User: The target is the sigma 54 modulation protein / S30EA ribosomal protein from Tautonia, possibly one domain of it: MQLEIRHDRTPLDAKARDHIERRLGFALDRFSRRIDRVTVFLSDQNGPRGGQDLRCRVVVNLPAAEPVVVDATEAGLAPAIDRAAHRARHAVGSLLGRRRSYRPPD

The starting design is a 74-residue minibinder: MSEEVREIKEETNARLREIAEELYPMMDIAKAMMESGSPKAPAAERLYEFLAGALDRLESSAYEGLDELEEADQ

In silico complex, binder last:
Amino acid sequence: MQLEIRHDRTPLDAKARDHIERRLGFALDRFSRRIDRVTVFLSDQNGPRGGQDLRCRVVVNLPAAEPVVVDATEAGLAPAIDRAAHRARHAVGSLLGRRRSYRPPD
Amino acid sequence: MSEEVREIKEETNARLREIAEELYPMMDIAKAMMESGSPKAPAAERLYEFLAGALDRLESSAYEGLDELEEADQ
């Protein structure tokens, strides 16, 4: 499972990179053999509504299924990452669960 | 969004991250044991999945509750 982080107008220090890697790693680790790449997009939205300025998008590429795309926008980077990772885990789990239901596992 | 809901959301997110950070070292140890080829690897895998599942269930409940509060606040 490869992890790539892309950011737009959001400074990304080593602490933030470590947080993303650990959070996405733990969220998706059980699926890691079925995932080619995870791409995390971070952007500062400077939101017109104020307060919720940070967006995290997670794209999970799987070799045998359509890509999973999830988003979270929060007032801070850490909660945006955390919520997007949580959504990614559920979206991937749901996708792979449907495929498992159509044929028996090993 | 009301001040009350904003405060609860902020506090809940902070607490969730704290809980996750307490669980990660245990999950790291279990994962290392899974990958070592140890006879303990099947049990370590069950522990890892239990911890990951517990965090996931906690997050799901918290996010659902926060979403309900935000919806009611509108």

Where do they meet?

Reply: Two binder helices lie against a mostly helical, arginine-rich face of the target. Binder Tyr24, Met27 and Tyr48 gather around target Phe26, and binder Tyr63 rests on target Arg83 and His86. Acidic binder residues pair with target Arg22, Arg23, Arg83 and Arg89, while binder Lys9 and Lys31 reach target Glu74 and Asp29. All structures and binding effects here are computed predictions, not measurements.

User: What does I29E do in the first round?

Reply: It is predicted to destabilize the complex greatly. Binder Ile29 has no steady contact with the target, yet with glutamate the binder cannot be placed reliably. The contacts do not explain this, though the charge may disturb the binder's own fold. The starting design remains the baseline.

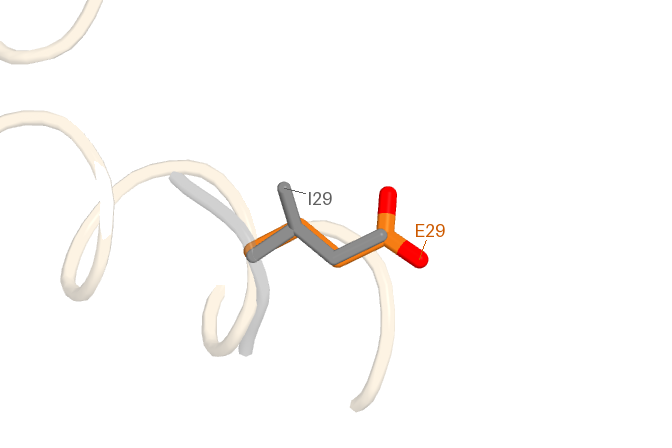
I29E is overlaid on the earlier pose, old side chain gray and new orange, with no target residue near enough to appear in blue. The close-ups each come from a single predicted structure, whose polar contacts are dashed; only those that persist from model to model count as bonds in the text.

User: And Y63E?

Reply: This substitution is also predicted to destabilize the complex strongly. Binder Tyr63 lies against target Arg83 and His86, and the glutamate variant has no dependable pose. A negative charge might seem suited to an arginine, but it apparently cannot replace the ring's broad packing surface.

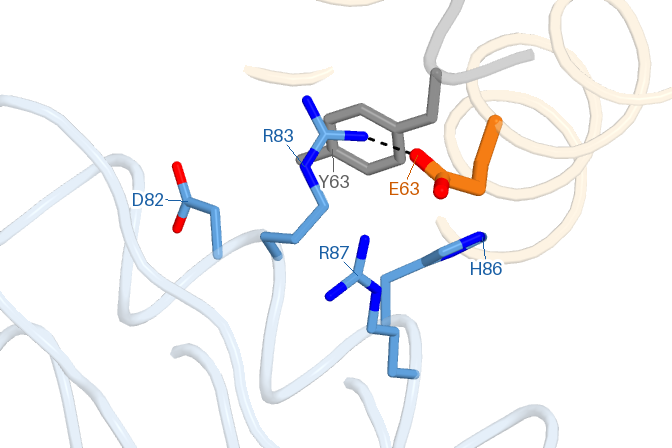
Y63E is shown with target Asp82, Arg83, His86 and Arg87.

User: How does K9Q + P25K + E59Y fare?

Reply: A large destabilization is predicted. In the baseline, binder Lys9 pairs with target Glu74, Pro25 grazes target Arg22, and Glu59 pairs with target Arg23 while hydrogen bonding to His86. The variant's placement is uncertain. Removing the charges behind those salt bridges could be costly, but no substitution can be singled out.

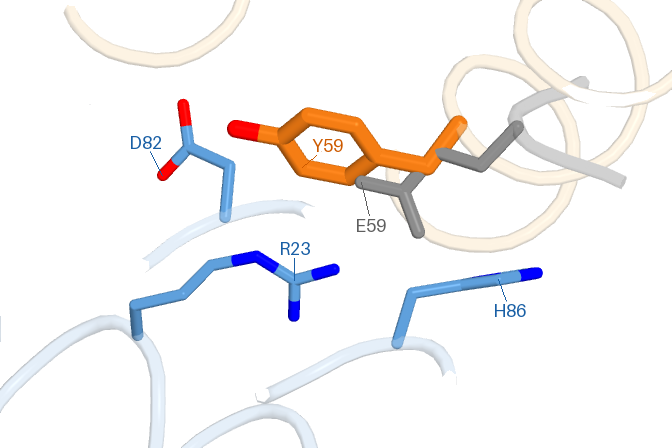
E59Y is shown with target Arg23, Asp82 and His86.

User: What about K9M alone?

Reply: By itself it is predicted to destabilize the complex severely. Methionine is nearly as long as lysine but cannot form the salt bridge from the binder's first helix to target Glu74, and no reliable pose emerges. This suggests that the positive charge matters.

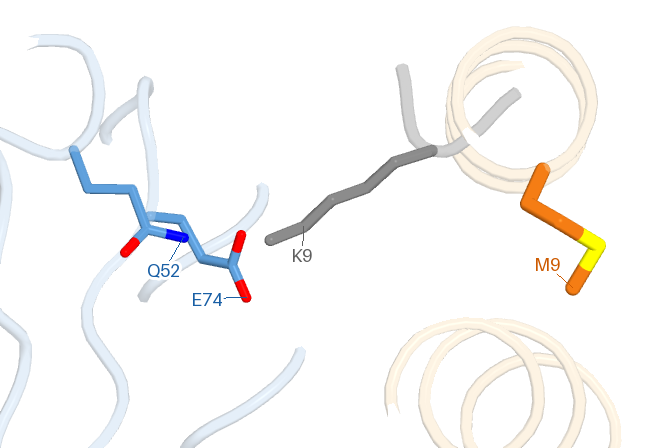
K9M is overlaid on the earlier pose beside target Gln52 and Glu74.

User: What happens with Y24Q + Y63T?

Reply: The pair is predicted to destabilize the complex greatly. It removes one ring from target Phe26 and another from target Arg83 and His86, leaving the binder without a clear placement. Smaller polar side chains probably cover these surfaces poorly, though the two effects cannot be separated.

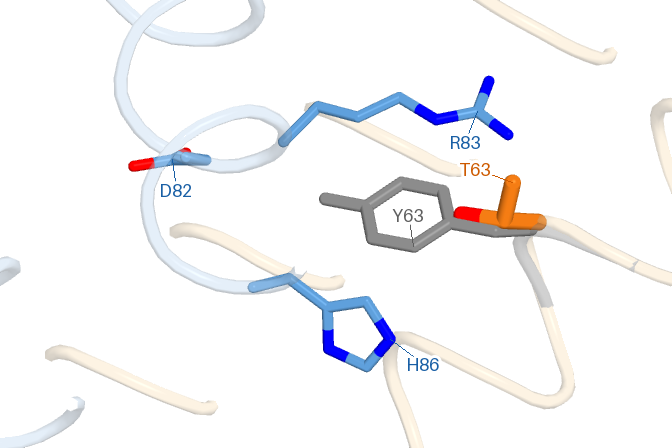
Y63T is overlaid on the earlier pose beside target Asp82, Arg83 and His86.

User: And D28E?

Reply: D28E is predicted to stabilize the complex and enters the baseline. Binder Asp28, on the first helix, forms a salt bridge with target Arg22. Glutamate keeps it and also packs against target Phe26, so the extra methylene seems to add useful contact with the ring.

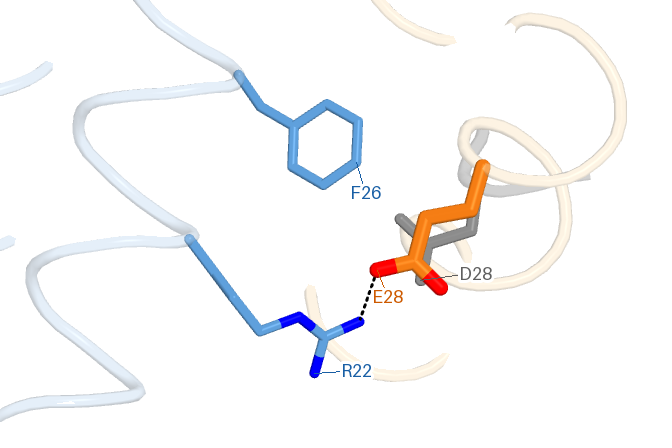
D28E is shown with target Arg22 and Phe26.

User: What does A20R + M26I do?

Reply: Together they are predicted to stabilize the complex, and both carry forward. Binder Ala20 has no steady target contact, whereas Arg20 lies against target Arg23 and Asp82 and forms a salt bridge with the latter. That may outweigh both the like charge of Arg23 and binder Arg17 losing its contacts with target His19 and Ala78. Binder position 26 makes no lasting contact either way, but an indirect contribution remains possible.

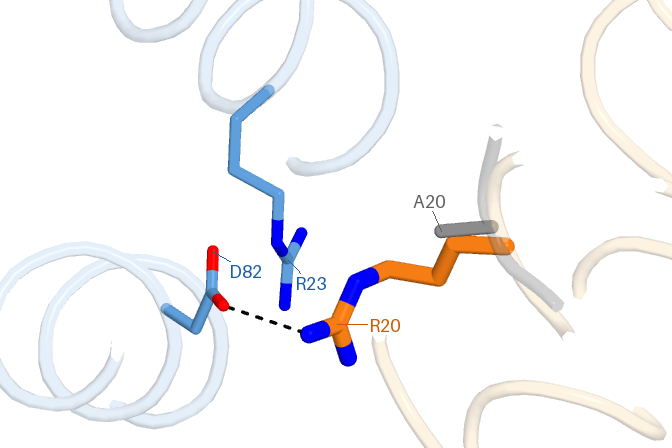
A20R is shown with target Arg23 and Asp82.

User: How about R17A + A52D + L55I?

Reply: The prediction is a more stable complex, so all three join the baseline. On the binder's second helix, Asp52 forms a salt bridge with target Arg89 where alanine has no steady contact, and binder Asp56 gains packing against the same arginine. Binder position 17 only brushes the target before and after, and position 55 has no regular partner there. The new charge pair is a plausible cause, though it is not isolated.

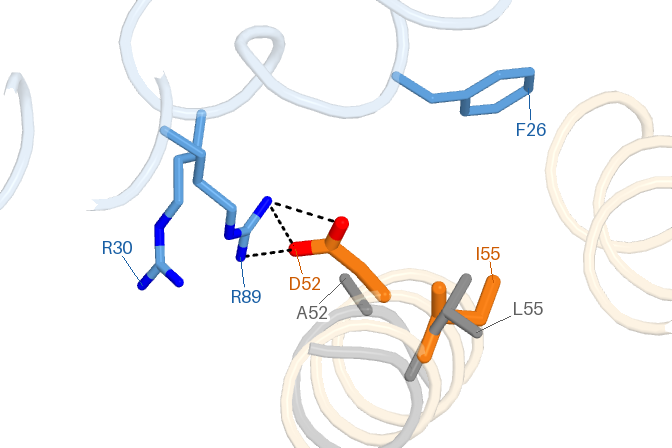
A52D + L55I is shown with target Phe26, Arg30 and Arg89.

User: What comes of D56N + E59Y?

Reply: This round is predicted to destabilize the complex. At binder position 56, asparagine trades the salt bridge with target Arg89 for a hydrogen bond and loses contact with His90. Binder Tyr59 still leans on target His86 but lacks glutamate's hydrogen bond to it and its salt bridge with Arg23. Elsewhere, binder Tyr63 gains a hydrogen bond to the backbone of target Arg83, and binder Arg20 loses packing on target Asp82. These neutral replacements seem a poorer match for this basic patch.

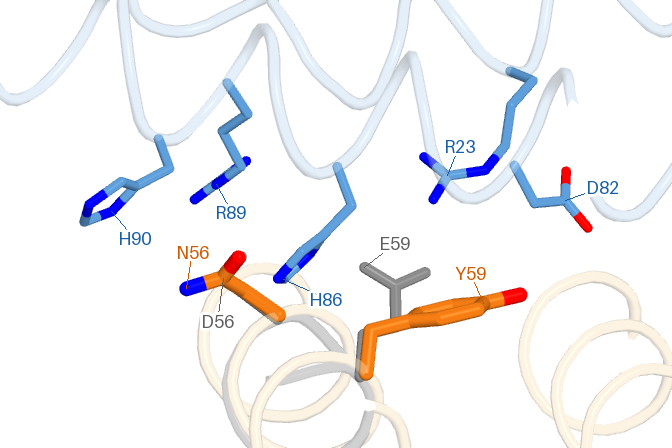
D56N + E59Y is shown with target Arg23, Asp82, His86, Arg89 and His90.

User: And Y48N + D56H + Y63N?

Reply: These are predicted to destabilize the complex sharply. Binder Tyr48 normally touches target Phe26 and hydrogen bonds to Asp29, while binder Asp56 engages target Arg89 and His90, and binder Tyr63 covers target Arg83 and His86. The variant has no trustworthy pose, perhaps because asparagines are too small to stand in for the rings.

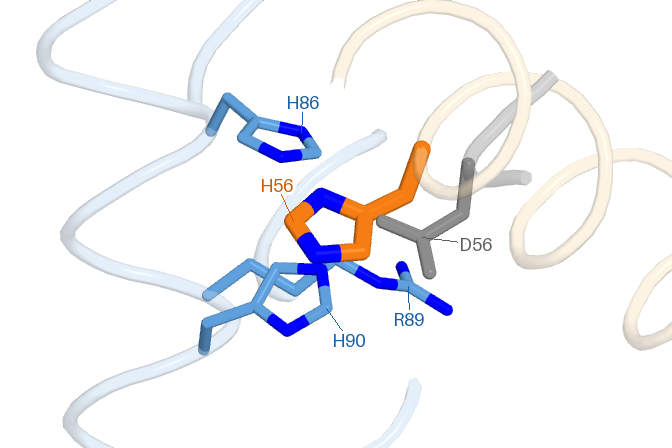
D56H is overlaid on the earlier pose beside target His86, Arg89 and His90.

User: What does K9R + D56E + Y63S do?

Reply: Strong destabilization is predicted, with the binder's position unresolved. The first two substitutions keep the charges facing target Glu74 and Arg89, while serine removes the ring from target Arg83 and His86. Losing binder Tyr63 is a likely cause given Y63E, but the longer charged side chains may also fit poorly.

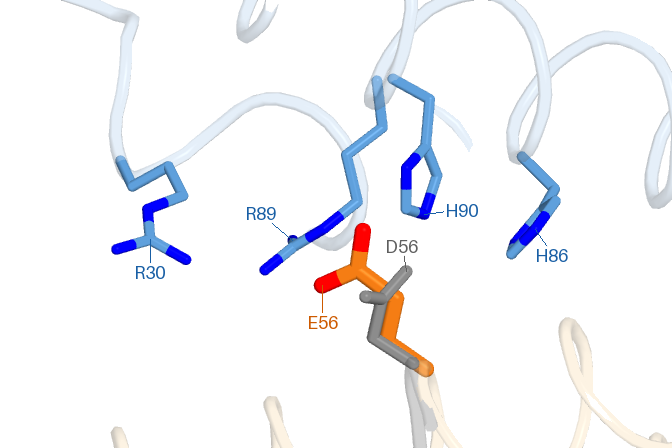
D56E is overlaid on the earlier pose beside target Arg30, His86, Arg89 and His90.

User: How does E59S + D67Y turn out?

Reply: It is predicted to destabilize the complex greatly, and the binder sits differently. The salt bridges from binder Glu59 and Asp67 to target Arg23 and Arg83 disappear. Ser59 instead touches target Pro79 and hydrogen bonds to Asp82, while binder Tyr67 lies against target Gly50, Gly51 and Ala75. One or both acids may help hold the second helix in register.

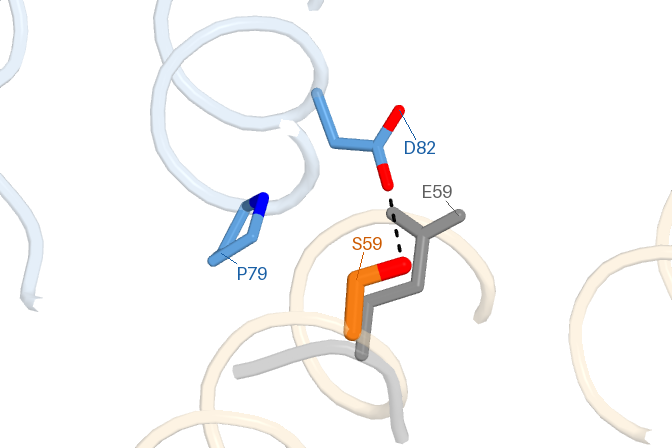
E59S is shown with target Pro79 and Asp82, with the old binder overlaid on the new pose.

User: What about E28A + D56L?

Reply: Predicted stability is about unchanged, and the baseline stays. The salt bridges to target Arg22 and Arg89 go, as does the hydrogen bond to His90, but binder Ala28 still touches target Phe26, and Leu56 rests on target Arg89 and His90. Binder Tyr24 gains a hydrogen bond to target Arg23 and Lys31 gains packing on target Asp29, while binder Asn13 leaves target Pro79. Packing may matter more than charge at these two positions, or the substitutions may offset each other.

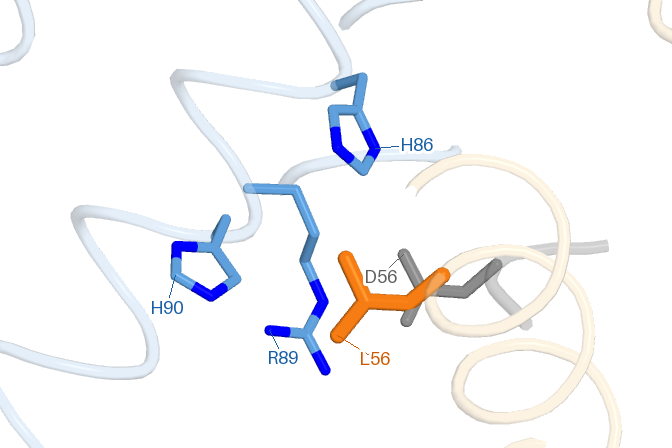
D56L is shown with target His86, Arg89 and His90.

User: And K9D + Y24A?

Reply: This pair is predicted to destabilize the complex severely. Binder Asp9 puts a like charge beside target Glu74 in place of a salt bridge, and Ala24 loses the tyrosine's contacts with target Arg22 and Phe26. Binder Glu21 also loses its pairing with Arg22, and binder Glu28 its packing on Phe26. Repulsion and lost packing may both contribute.

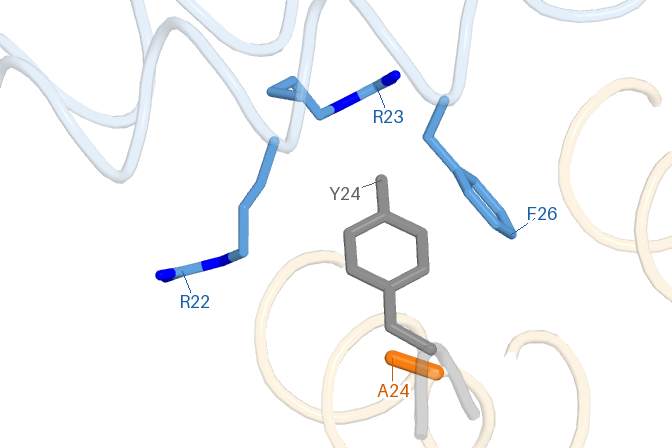
Y24A is shown with target Arg22, Arg23 and Phe26.

User: What happens with K9A + D56Y?

Reply: The complex is predicted to be much less stable, and no clear pose emerges. Alanine cannot pair with target Glu74, and tyrosine replaces the acid facing target Arg89 and His90 with a bulky ring. K9M suggests that losing the lysine could be enough, so the tyrosine's effect is unknown.

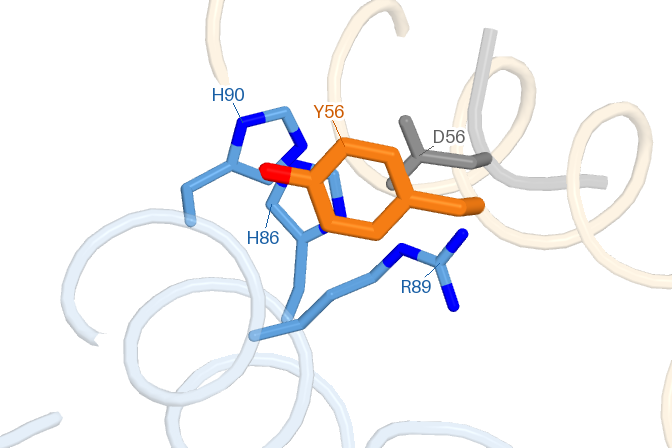
D56Y is overlaid on the earlier pose beside target His86, Arg89 and His90.

User: How about A17K + Y63W?

Reply: It is predicted to destabilize the complex greatly, leaving the binder's placement uncertain. Binder Ala17 only skims target Asp82, whereas Tyr63 sits against target Arg83 and His86. Tryptophan may be too large for that spot despite being aromatic, although the new lysine could also be responsible.

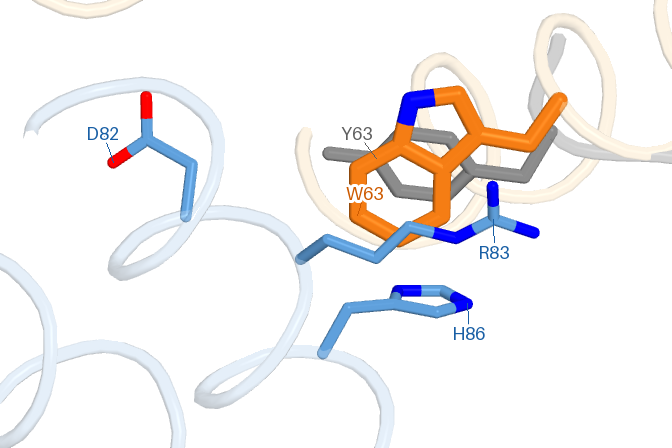
Y63W is shown with target Asp82, Arg83, His86 and Arg87.

User: Which design is best overall, and what does this target want?

Reply: The best carries R17A + A20R + M26I + D28E + A52D + L55I. Its modelled interface is confident, and its complex is predicted to be far more stable than the starting one.

Its sequence is: MSEEVREIKEETNARLAEIREELYPIMEIAKAMMESGSPKAPAAERLYEFLDGAIDRLESSAYEGLDELEEADQ

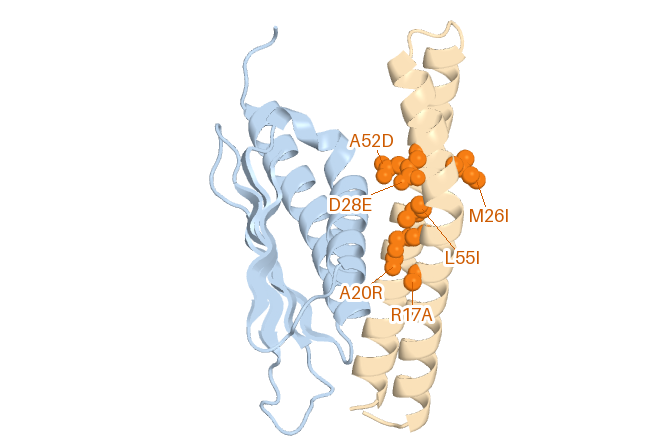
The whole final complex shows the target in pale blue and the binder in pale orange, with side chains that differ from the start as orange spheres.

The predictions favor aromatic packing surrounded by matched charges. Binder Tyr24, Met27, Glu28 and Tyr48 enclose target Phe26, with glutamate preferred to aspartate at 28, and binder Tyr63 covers target Arg83 and His86. Positive side chains at binder positions 9 and 20 meet target Glu74 and Asp82, while acids at 52, 59 and 67 meet target Arg89, Arg23 and Arg83. Binder positions 28 and 56 appear able to give up their charges together when packing is kept.

Single substitutions give the clearest support for binder Lys9, Glu28 and Tyr63, and for Ile29 despite its lack of steady target contact. The predictions disfavor neutralizing Lys9, replacing Tyr63 or putting an acid at 29. Less directly, the combined rounds argue against shrinking the binder's other interface tyrosines or removing its acids at 59 and 67.